Edits at the interface of a minibinder against a peptidase S26 domain

The target was a peptidase S26 domain-containing protein from Pentapetalae, possibly one domain of a longer chain. The S26 family includes the signal peptidases, which cut signal peptides from exported proteins.

Target sequence: MQVLGPSMLPTLNITGDVVLVEHLSHRIGKLGSGDLVLVRSPLDPNRTLTKRIVAMEGDRVTLSLDPTRSFSSRSLVVPKGHVWIQGDNLYVSRDSRHFGPLPYGLIEGKVFMRVWPPNSFGLLG

The binder was a minibinder of 91 residues, and every variant below descended from this design.

Starting design: MDEEELEEVLEELKEMYIRAIRLAVAVSKRLGEAELYIVPSDDLSDEEVARIGNVLAEAVREVKREYGDKVTIRLRPEGPNVYKVTVRWRQ

Structure prediction before any mutation:
């Protein structure tokens, strides 16, 4: 593996994900919580995102309106035909915390392998 | 702006894409086909996305040279912010 240390990679934050995708599971309803998926952005239909399903239809999600105050949270039940998706970066991800539940029709594939970034990359931070 | 530093970063990126495409080749050998998606971070400029595309095209050419007639490799944009590399094993 080429060394990709933090000092050499100030632009690696812009490379995002490199993933291997299959297009069967989303068509036959075989998606679940924890799956990484390729989705069409509801905010910009020309853009494609990789996000993790954190909740399925019928599940309750809790939204923290202020992460420093527990009484400021709200919850909702994910509607039929929708999933709740989140990116791994809490502070820069535009996901269901921004645009709410994602319709199933915007899921375009399931990631079965993440090639980049590697899991051990963040240990230098 | 250090041009030497930029070239090093772009070369590192190309090497990472070469390794990713080689992995897609290995998957295609077992499954017949592999689809690799390169999904840049949210909110990248069009120029940054285009620069990624150029580096990726170089990486595809290197892997094509490496494997010759054993594979078909196609690179295409999937809208303005995503690239798809499709690898088919031809054995």
């Amino acid at each position: 593996m080429q060394v990709l240390g933090p000092s050499m990679l100030p632009t690696l934050n812009i490379t995002g994900d490199v993933v291997l995708v299959e297009h069967l599971s989303h068509r036959i309803g075989k998606l679940g919580s924890g799956d990484l998926v390729l989705v069409r952005s509801p905010l910009d239909p020309n853009r494609t995102l990789t996000k993790r399903i954190v909740a399925m239809e019928g599940d309750r999600v809790t939204l923290s309106l202020d992460p420093t105050r527990s009484f400021s949270s709200r919850s909702l039940v994910v509607p039929k035909g929708h999933v709740w998706i989140q990116g791994d970066n809490l502070y820069v991800s535009r996901d269901s915390r921004h645009f709410g539940p994602l319709p199933y029709g915007l899921i375009e594939g399931k990631v079965f392998m993440r090639v980049w970034p590697p899991n051990s990359f963040g240990l230098l931070g | 702006m250090d041009e030497e530093e930029l070239e090093e970063v772009l070369e590192e990126l190309k090497e990472m894409y070469i390794r990713a495409i080689r992995l897609a080749v290995a998957v295609s050998k077992r499954l017949g086909e592999a689809e690799l998606y390169i999904v840049p971070s949210d909110d990248l400029s069009d120029e940054e996305v285009a620069r990624i595309g150029n580096v990726l095209a170089e990486a595809v050419r290197e892997v094509k040279r490496e494997y010759g007639d054993k594979v078909t490799i196609r690179l295409r944009p999937e809208g303005p912010n995503v690239y798809k590399v499709t690898v088919r094993w031809r054995q």

Both the structures and the verdicts in these notes were computed, not measured at the bench.

The target's site was largely greasy. One strand ran from Asp17 to Val21; near it lay Leu38, Thr48 to Thr50, and a patch containing Phe112, Met113, Val115 and Trp116. Loops added Leu12 to Gly16, and His23, Asn46 and Arg47 brought polarity and charge.

The starting binder met this surface with three elements. From its first helix, Leu13 touched the target's Thr15, Met16 met Val18 and Trp116, Ala20 met Val115, and Leu23 lay against Leu20, Met113 and Val115. Its first strand paired with the target's strand through backbone hydrogen bonds from Glu35, Tyr37 and Val39 to Val21, Val19 and Asp17, while Leu36 covered Val18 and Leu20. In its loops, Ser41 hydrogen-bonded to the backbone of Asn13, Leu44 met Ile14, and Pro80 and Asn81 sat near Asn46 to Thr48.

The first variant carried Val27Ile, on the first helix. It ranked far lower than the starting design, which remained the best design so far. Val27 had made only light contact with the target's Leu20 and Phe112, and with isoleucine the prediction no longer settled on a definite placement. Perhaps there was no room for the larger side chain.

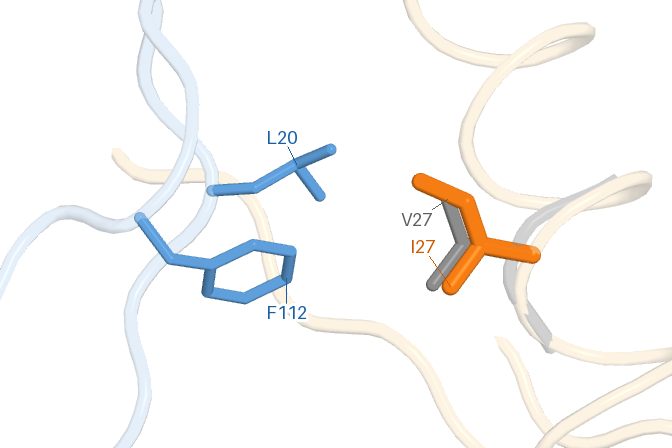
Val27Ile on the binder, laid onto the earlier design's pose, with the old side chain in gray, the new one in orange, and the target's Leu20 and Phe112 in blue. Here and below, any dashes link polar atoms that lie close in one sampled model; some don't hold up in repeat predictions, and the text doesn't count them.

The next variant combined Leu36His/Asp42Glu/Glu78Pro, one edit in the first strand and two in loops. It was predicted to be severely damaging, and the starting design was kept. Leu36 had covered the target's Val18 and Leu20, whereas Asp42 and Glu78 had only grazed Leu49 and Thr48. No reliable arrangement was predicted afterward. Losing leucine's greasy side chain may have contributed, but the three edits cannot be separated.

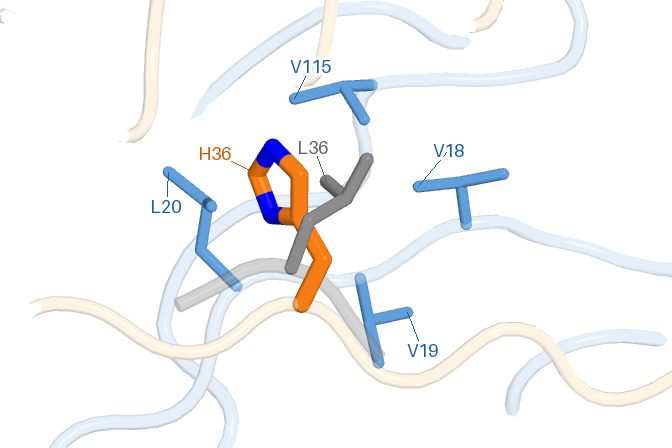
Leu36His on the binder, with the target's Val18, Val19, Leu20 and Val115.

Leu13Lys/Arg19His changed two positions on the first helix. The pair was computed to be very unfavorable, so the best design so far stayed the same. Leu13 had rested against the target's Thr15, while Arg19 had no steady contact; with both changed, the predicted pose was lost. A charged side chain in place of a greasy one is a plausible cause, though the histidine came with it.

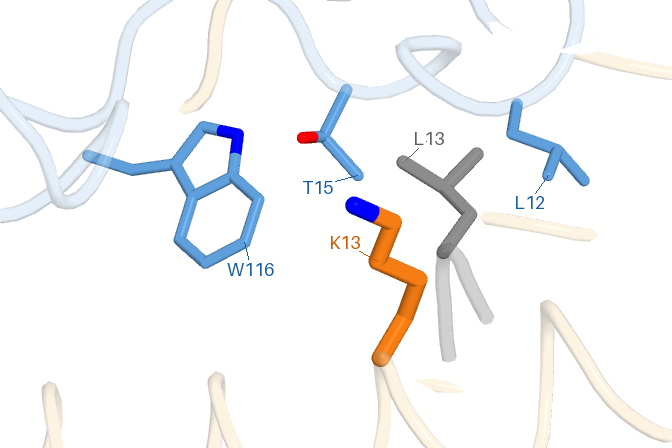
Leu13Lys on the binder, with the target's Leu12, Thr15 and Trp116.

Ala20Ser/Asp46Pro paired a first-helix edit with one on the second helix. It was predicted to be tolerated, ranking about level with the starting design, and was not carried forward. Ala20 had packed against the target's Val115; Ser20 touched Val18 and Val115 only lightly. Position 46 had no steady contact before or after. Serine is nearly as small as alanine, which may be why so little changed.

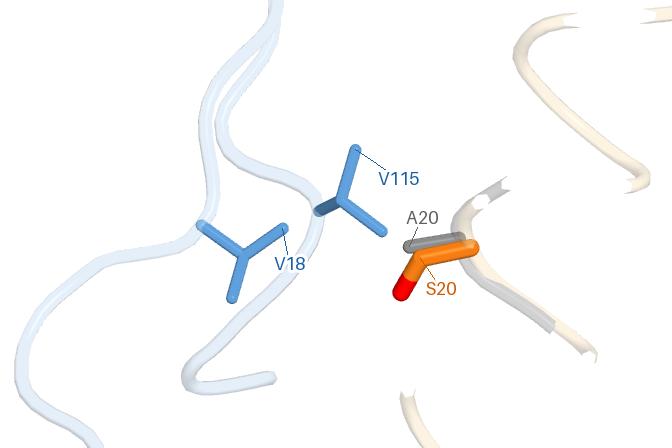
Ala20Ser on the binder, with the target's Val18 and Val115.

Val9Phe placed an aromatic ring near the start of the first helix. This was a far poorer predicted binder, and the starting design held its place. Val9 had lightly touched the target's Met8 and Thr11, but the phenylalanine variant had no dependable pose. The ring may simply have been too bulky here.

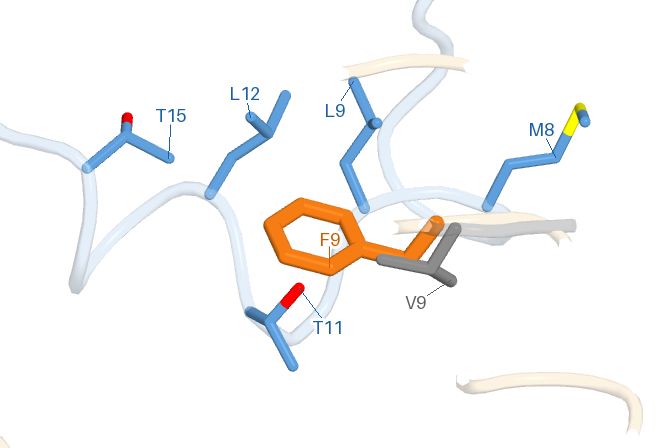
Val9Phe on the binder, laid onto the earlier design's pose, with the target's Met8, Leu9, Thr11, Leu12 and Thr15.

Glu12Asp/Ala24Asn/Tyr37Ile touched the first helix twice and the first strand once. The combination ranked far lower, and nothing was carried forward. Tyr37 had paired with the target's Val19 through its backbone and laid its side chain against Val21, His23 and Leu38. Glu12 had brushed Leu4, Met8 and Leu9, and Ala24 had brushed Leu20. The prediction gave no trustworthy placement for the new trio. Loss of the aromatic ring at 37 could have mattered, but no single edit can be blamed.

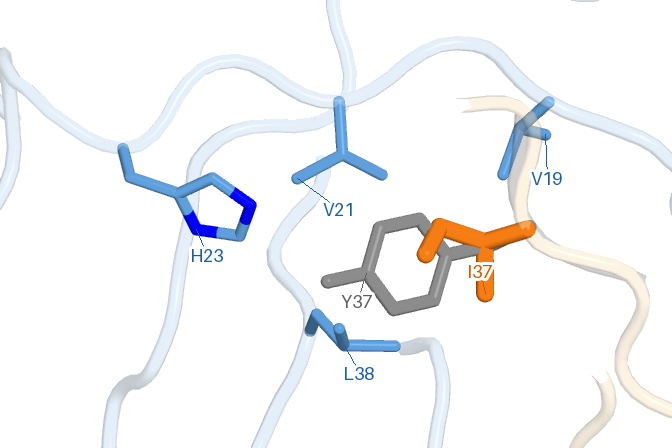
Tyr37Ile on the binder, with the target's Val19, Val21, His23 and Leu38.

Val9Ile/Pro40Leu enlarged one helix residue and replaced a proline at the end of the first strand. It was a better predicted binder, and both edits were carried forward. Ile9 now packed against the target's Leu4, where Val9 had only grazed Met8 and Thr11. Leu40 rested on Thr15, where Pro40 had lightly touched Ile14, Thr15 and Gly16. Added greasy surface may have helped, though the two edits were not tested apart.

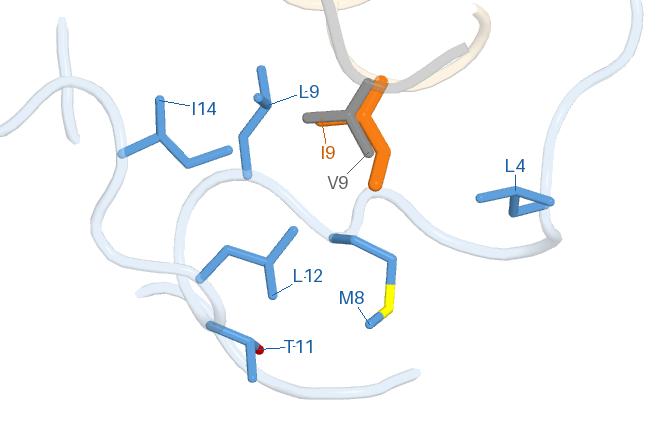
Val9Ile on the binder, with the target's Leu4, Met8, Leu9, Thr11, Leu12 and Ile14.

Tyr37Trp exchanged one aromatic residue for a larger one on the first strand. Alone, it ranked lower, so the best design so far kept its tyrosine. The backbone hydrogen bonding to the target's Val19 survived, as did the packing on Val21 and Leu38. Trp37 even added contact with Thr48, and the binder's Glu35 came to rest on His23. The contacts therefore do not explain the drop.

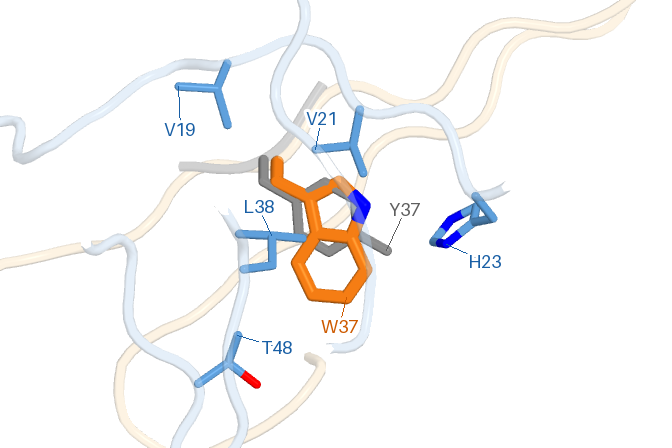
Tyr37Trp on the binder, with the target's Val19, Val21, His23, Leu38 and Thr48.

Ala20Ser/Tyr37Trp/Val39Ile joined two edits already seen to a new one on the first strand. Together they were computed to be favorable, and all three were carried forward. Trp37 made the same contacts as when it was tried alone, Ser20 touched the target's Val18 and Val115 lightly, and Ile39 kept Val39's backbone hydrogen bonding to Asp17. Since tryptophan alone had ranked lower, its companions seem to have mattered. Isoleucine's extra greasy bulk is one candidate, but Val39Ile was never tested by itself.

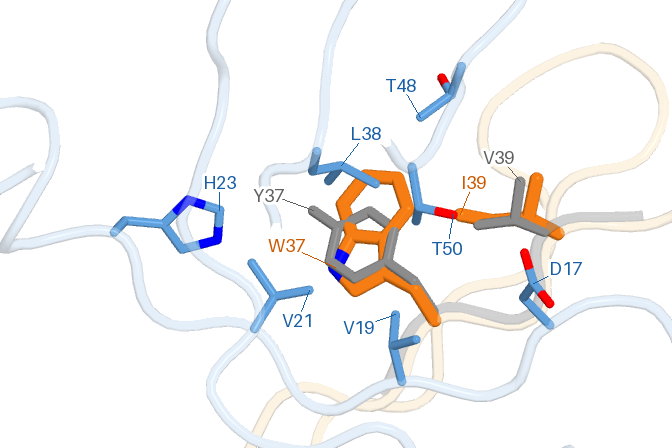
Tyr37Trp and Val39Ile on the binder, with the target's Asp17, Val19, Val21, His23, Leu38, Thr48 and Thr50.

Ser20Ala/Leu31Met returned position 20 to alanine and changed a residue farther along the first helix. It was predicted to be neutral, and the best design so far kept Ser20 and Leu31. Either residue at 20 lightly touched the target's Val18 and Val115, and position 31 had no steady contact in either form. With the contacts unchanged, a level result is unsurprising.

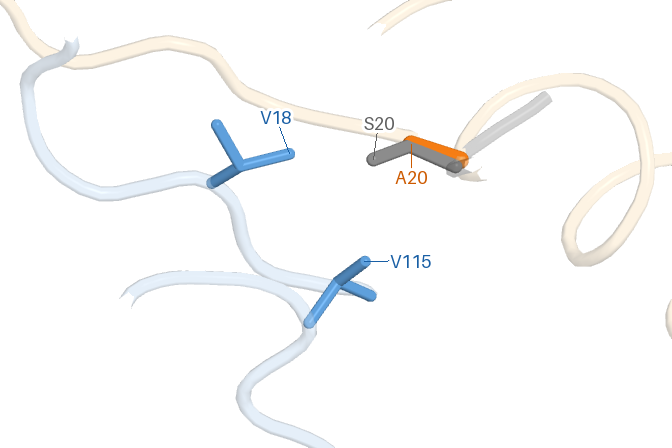
Ser20Ala on the binder, with the target's Val18 and Val115.

Met16Leu/Ala34Val/Gln91Asn spread its edits over the first helix, the first strand and the chain's end. It was a poorer predicted binder and was set aside. Met16 had packed on the target's Thr15, Val18 and Trp116; Leu16 lost Val18. Val34 gained packing on Leu20 and Phe112, where Ala34 had only brushed Leu20, and position 91 touched nothing steadily. The shorter reach of leucine might have cost something, but this variant alone cannot say which edit did the harm.

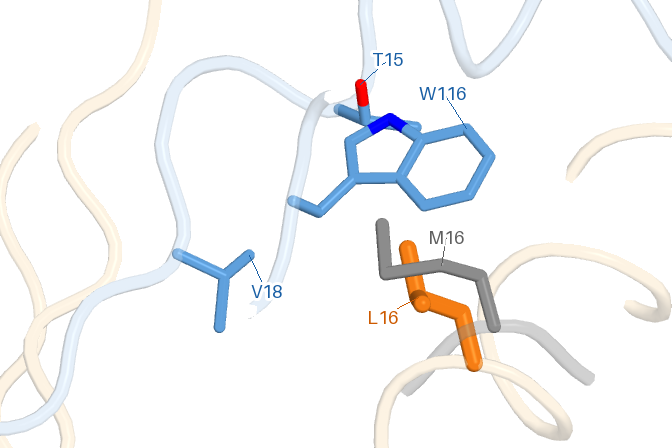
Met16Leu on the binder, with the target's Thr15, Val18 and Trp116.

Leu36Val trimmed a single greasy side chain on the first strand. It was predicted to be severely damaging, and Leu36 was retained. The leucine had covered the target's Val18 and Leu20; with valine, the prediction found no stable placement. Valine is greasy too, so the likelier problem is its smaller size.

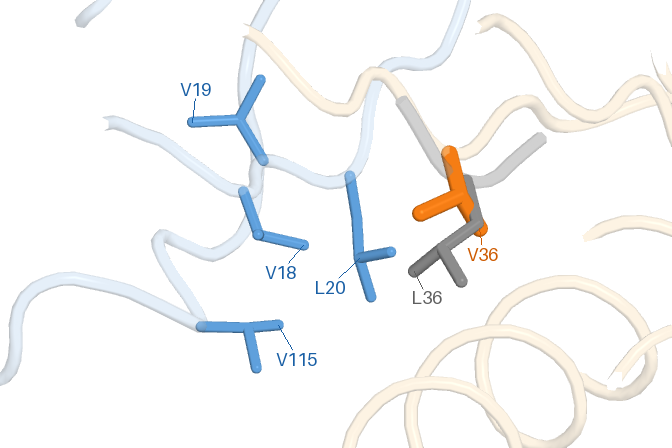
Leu36Val on the binder, with the target's Val18, Val19, Leu20 and Val115.

Leu13Phe/Tyr17Phe/Leu44Met altered two helix positions and one loop position. The variant ranked far lower and went no further. Leu13 had packed on the target's Thr15, Leu44 on Ile14, and Tyr17 had lightly touched Ile14, Thr15 and Val18. No firm pose remained. A bulky ring at 13 may have fitted poorly, but the edits were not separated.

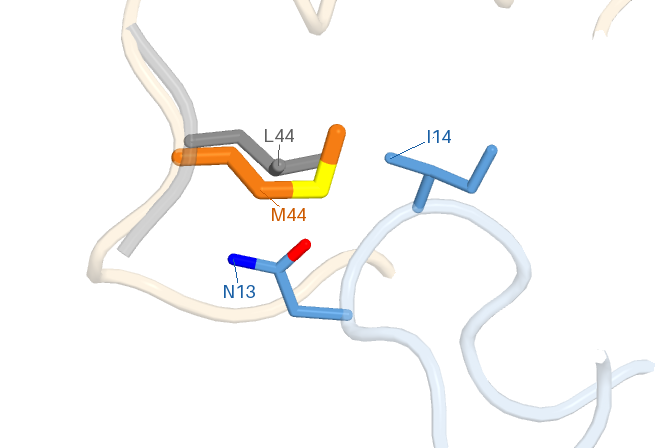
Leu44Met on the binder, laid onto the earlier design's pose, with the target's Asn13 and Ile14.

Val82Ala shortened a side chain on the third strand. It was predicted to be advantageous and was carried forward. Both residues made only light contact with the target's Thr48. The difference appeared next door: the binder's Pro80 and Asn81 now packed on Arg47, and the Asn81 side chain hydrogen-bonded to the backbone of Thr48. The smaller alanine may have let these neighbors settle closer.

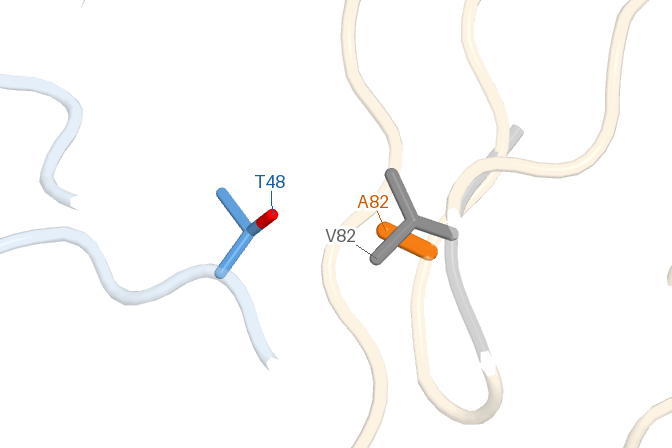
Val82Ala on the binder, with the target's Thr48.

Ser20Ala/Ile38Val/Pro80Ser changed the first helix, the first strand and a loop. It ranked about the same, so the best design so far was unchanged. Position 20 kept its light contacts, and Val38 still packed on the target's Val18. Pro80 had packed on Asn46 and Arg47; Ser80 instead hydrogen-bonded to Asn46 through both its backbone and its side chain. Polar contact may have made up for the lost packing.

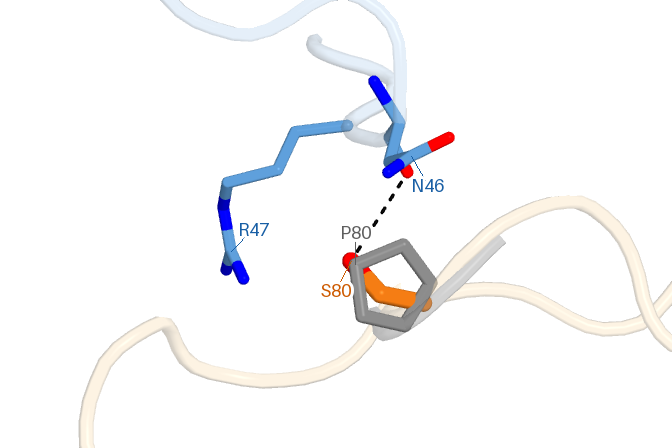
Pro80Ser on the binder, with the target's Asn46 and Arg47.

Ala34Val, now on its own, enlarged a small residue on the first strand. It was computed to be unfavorable, and Ala34 stayed. Valine again packed on the target's Leu20 and Phe112, where alanine had only brushed Leu20. More contact accompanied a lower rank, so the contacts do not account for the result; crowding is only a possibility.

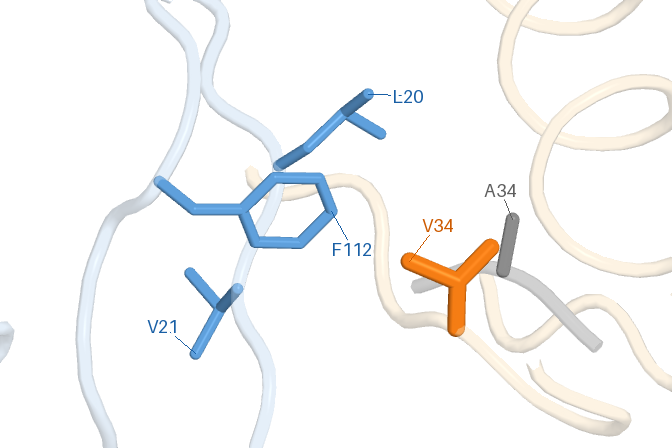
Ala34Val on the binder, with the target's Leu20, Val21 and Phe112.

Ser41Asn lengthened a polar side chain in the loop after the first strand. It was predicted to make no real difference, and Ser41 was kept. Serine had hydrogen-bonded to the side chain of the target's Asn13; asparagine did so too and also reached its backbone. Elsewhere, the binder's Met16 moved from Thr15 to Leu9. Both residues are polar, which probably kept the exchange mild.

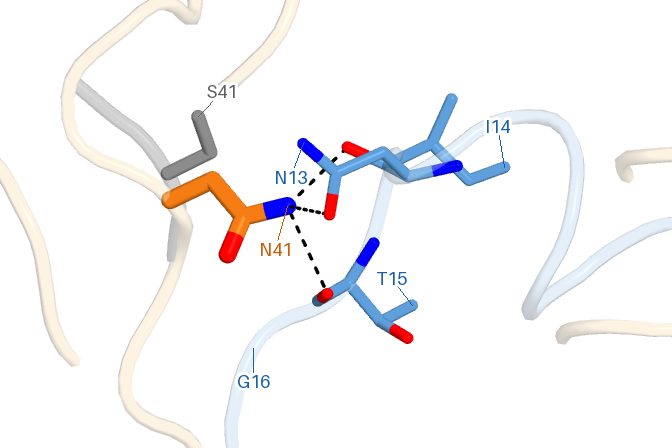
Ser41Asn on the binder, with the target's Asn13, Ile14, Thr15 and Gly16.

The overall best was therefore the design carrying Val9Ile/Ala20Ser/Tyr37Trp/Val39Ile/Pro40Leu/Val82Ala, which ranked far higher than the starting design and had a confidently predicted interface.

Final design: MDEEELEEILEELKEMYIRSIRLAVAVSKRLGEAELWIILSDDLSDEEVARIGNVLAEAVREVKREYGDKVTIRLRPEGPNAYKVTVRWRQ

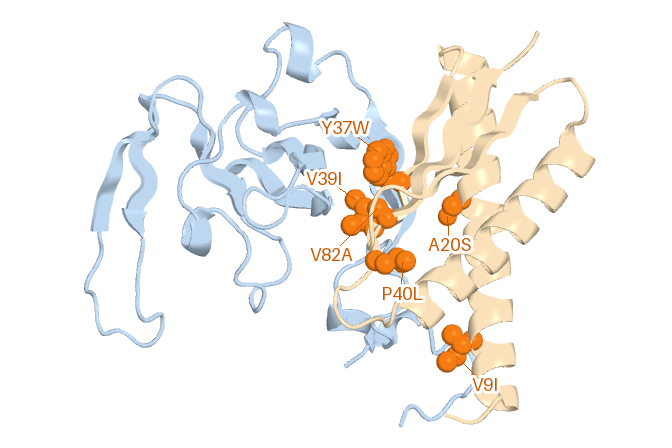
The whole final complex, with the target in pale blue, the binder in pale orange, and the side chains that differ from the start as orange spheres.

What, then, did this target want from a binder? The predictions favored a greasy helix face joined to a pairing strand. On the helix, Leu13, Met16 and Leu23 covered the target's Leu9, Thr15, Val18, Leu20, Met113, Val115 and Trp116. Position 9 favored a medium-sized greasy residue: isoleucine was part of a gain, while phenylalanine failed alone. Position 27 favored valine over isoleucine, and position 20 accepted either alanine or serine.

On the strand, Leu36 was the clearest requirement, since even valine was predicted to be ruinous. Position 37 seemed to want an aromatic residue, with tryptophan favorable only alongside its companion edits. Position 34 was best left as alanine. Backbone pairing with Asp17, Val19 and Val21 ran through the whole strand.

The loops called for polar and charged partners. Ser41 and Asp43 hydrogen-bonded to Asn13, Asp42 formed a salt bridge with Arg47, and Asn81 reached the backbone of Thr48, with a small residue favored at 82. The predictions advised against trimming Leu36 or adding bulk at 27 or 34. They also urged caution at Leu13, where lysine and phenylalanine both appeared in failed combinations, though neither was tested alone. Finally, extra contact was no guarantee of a better rank, as Tyr37Trp and Ala34Val each showed.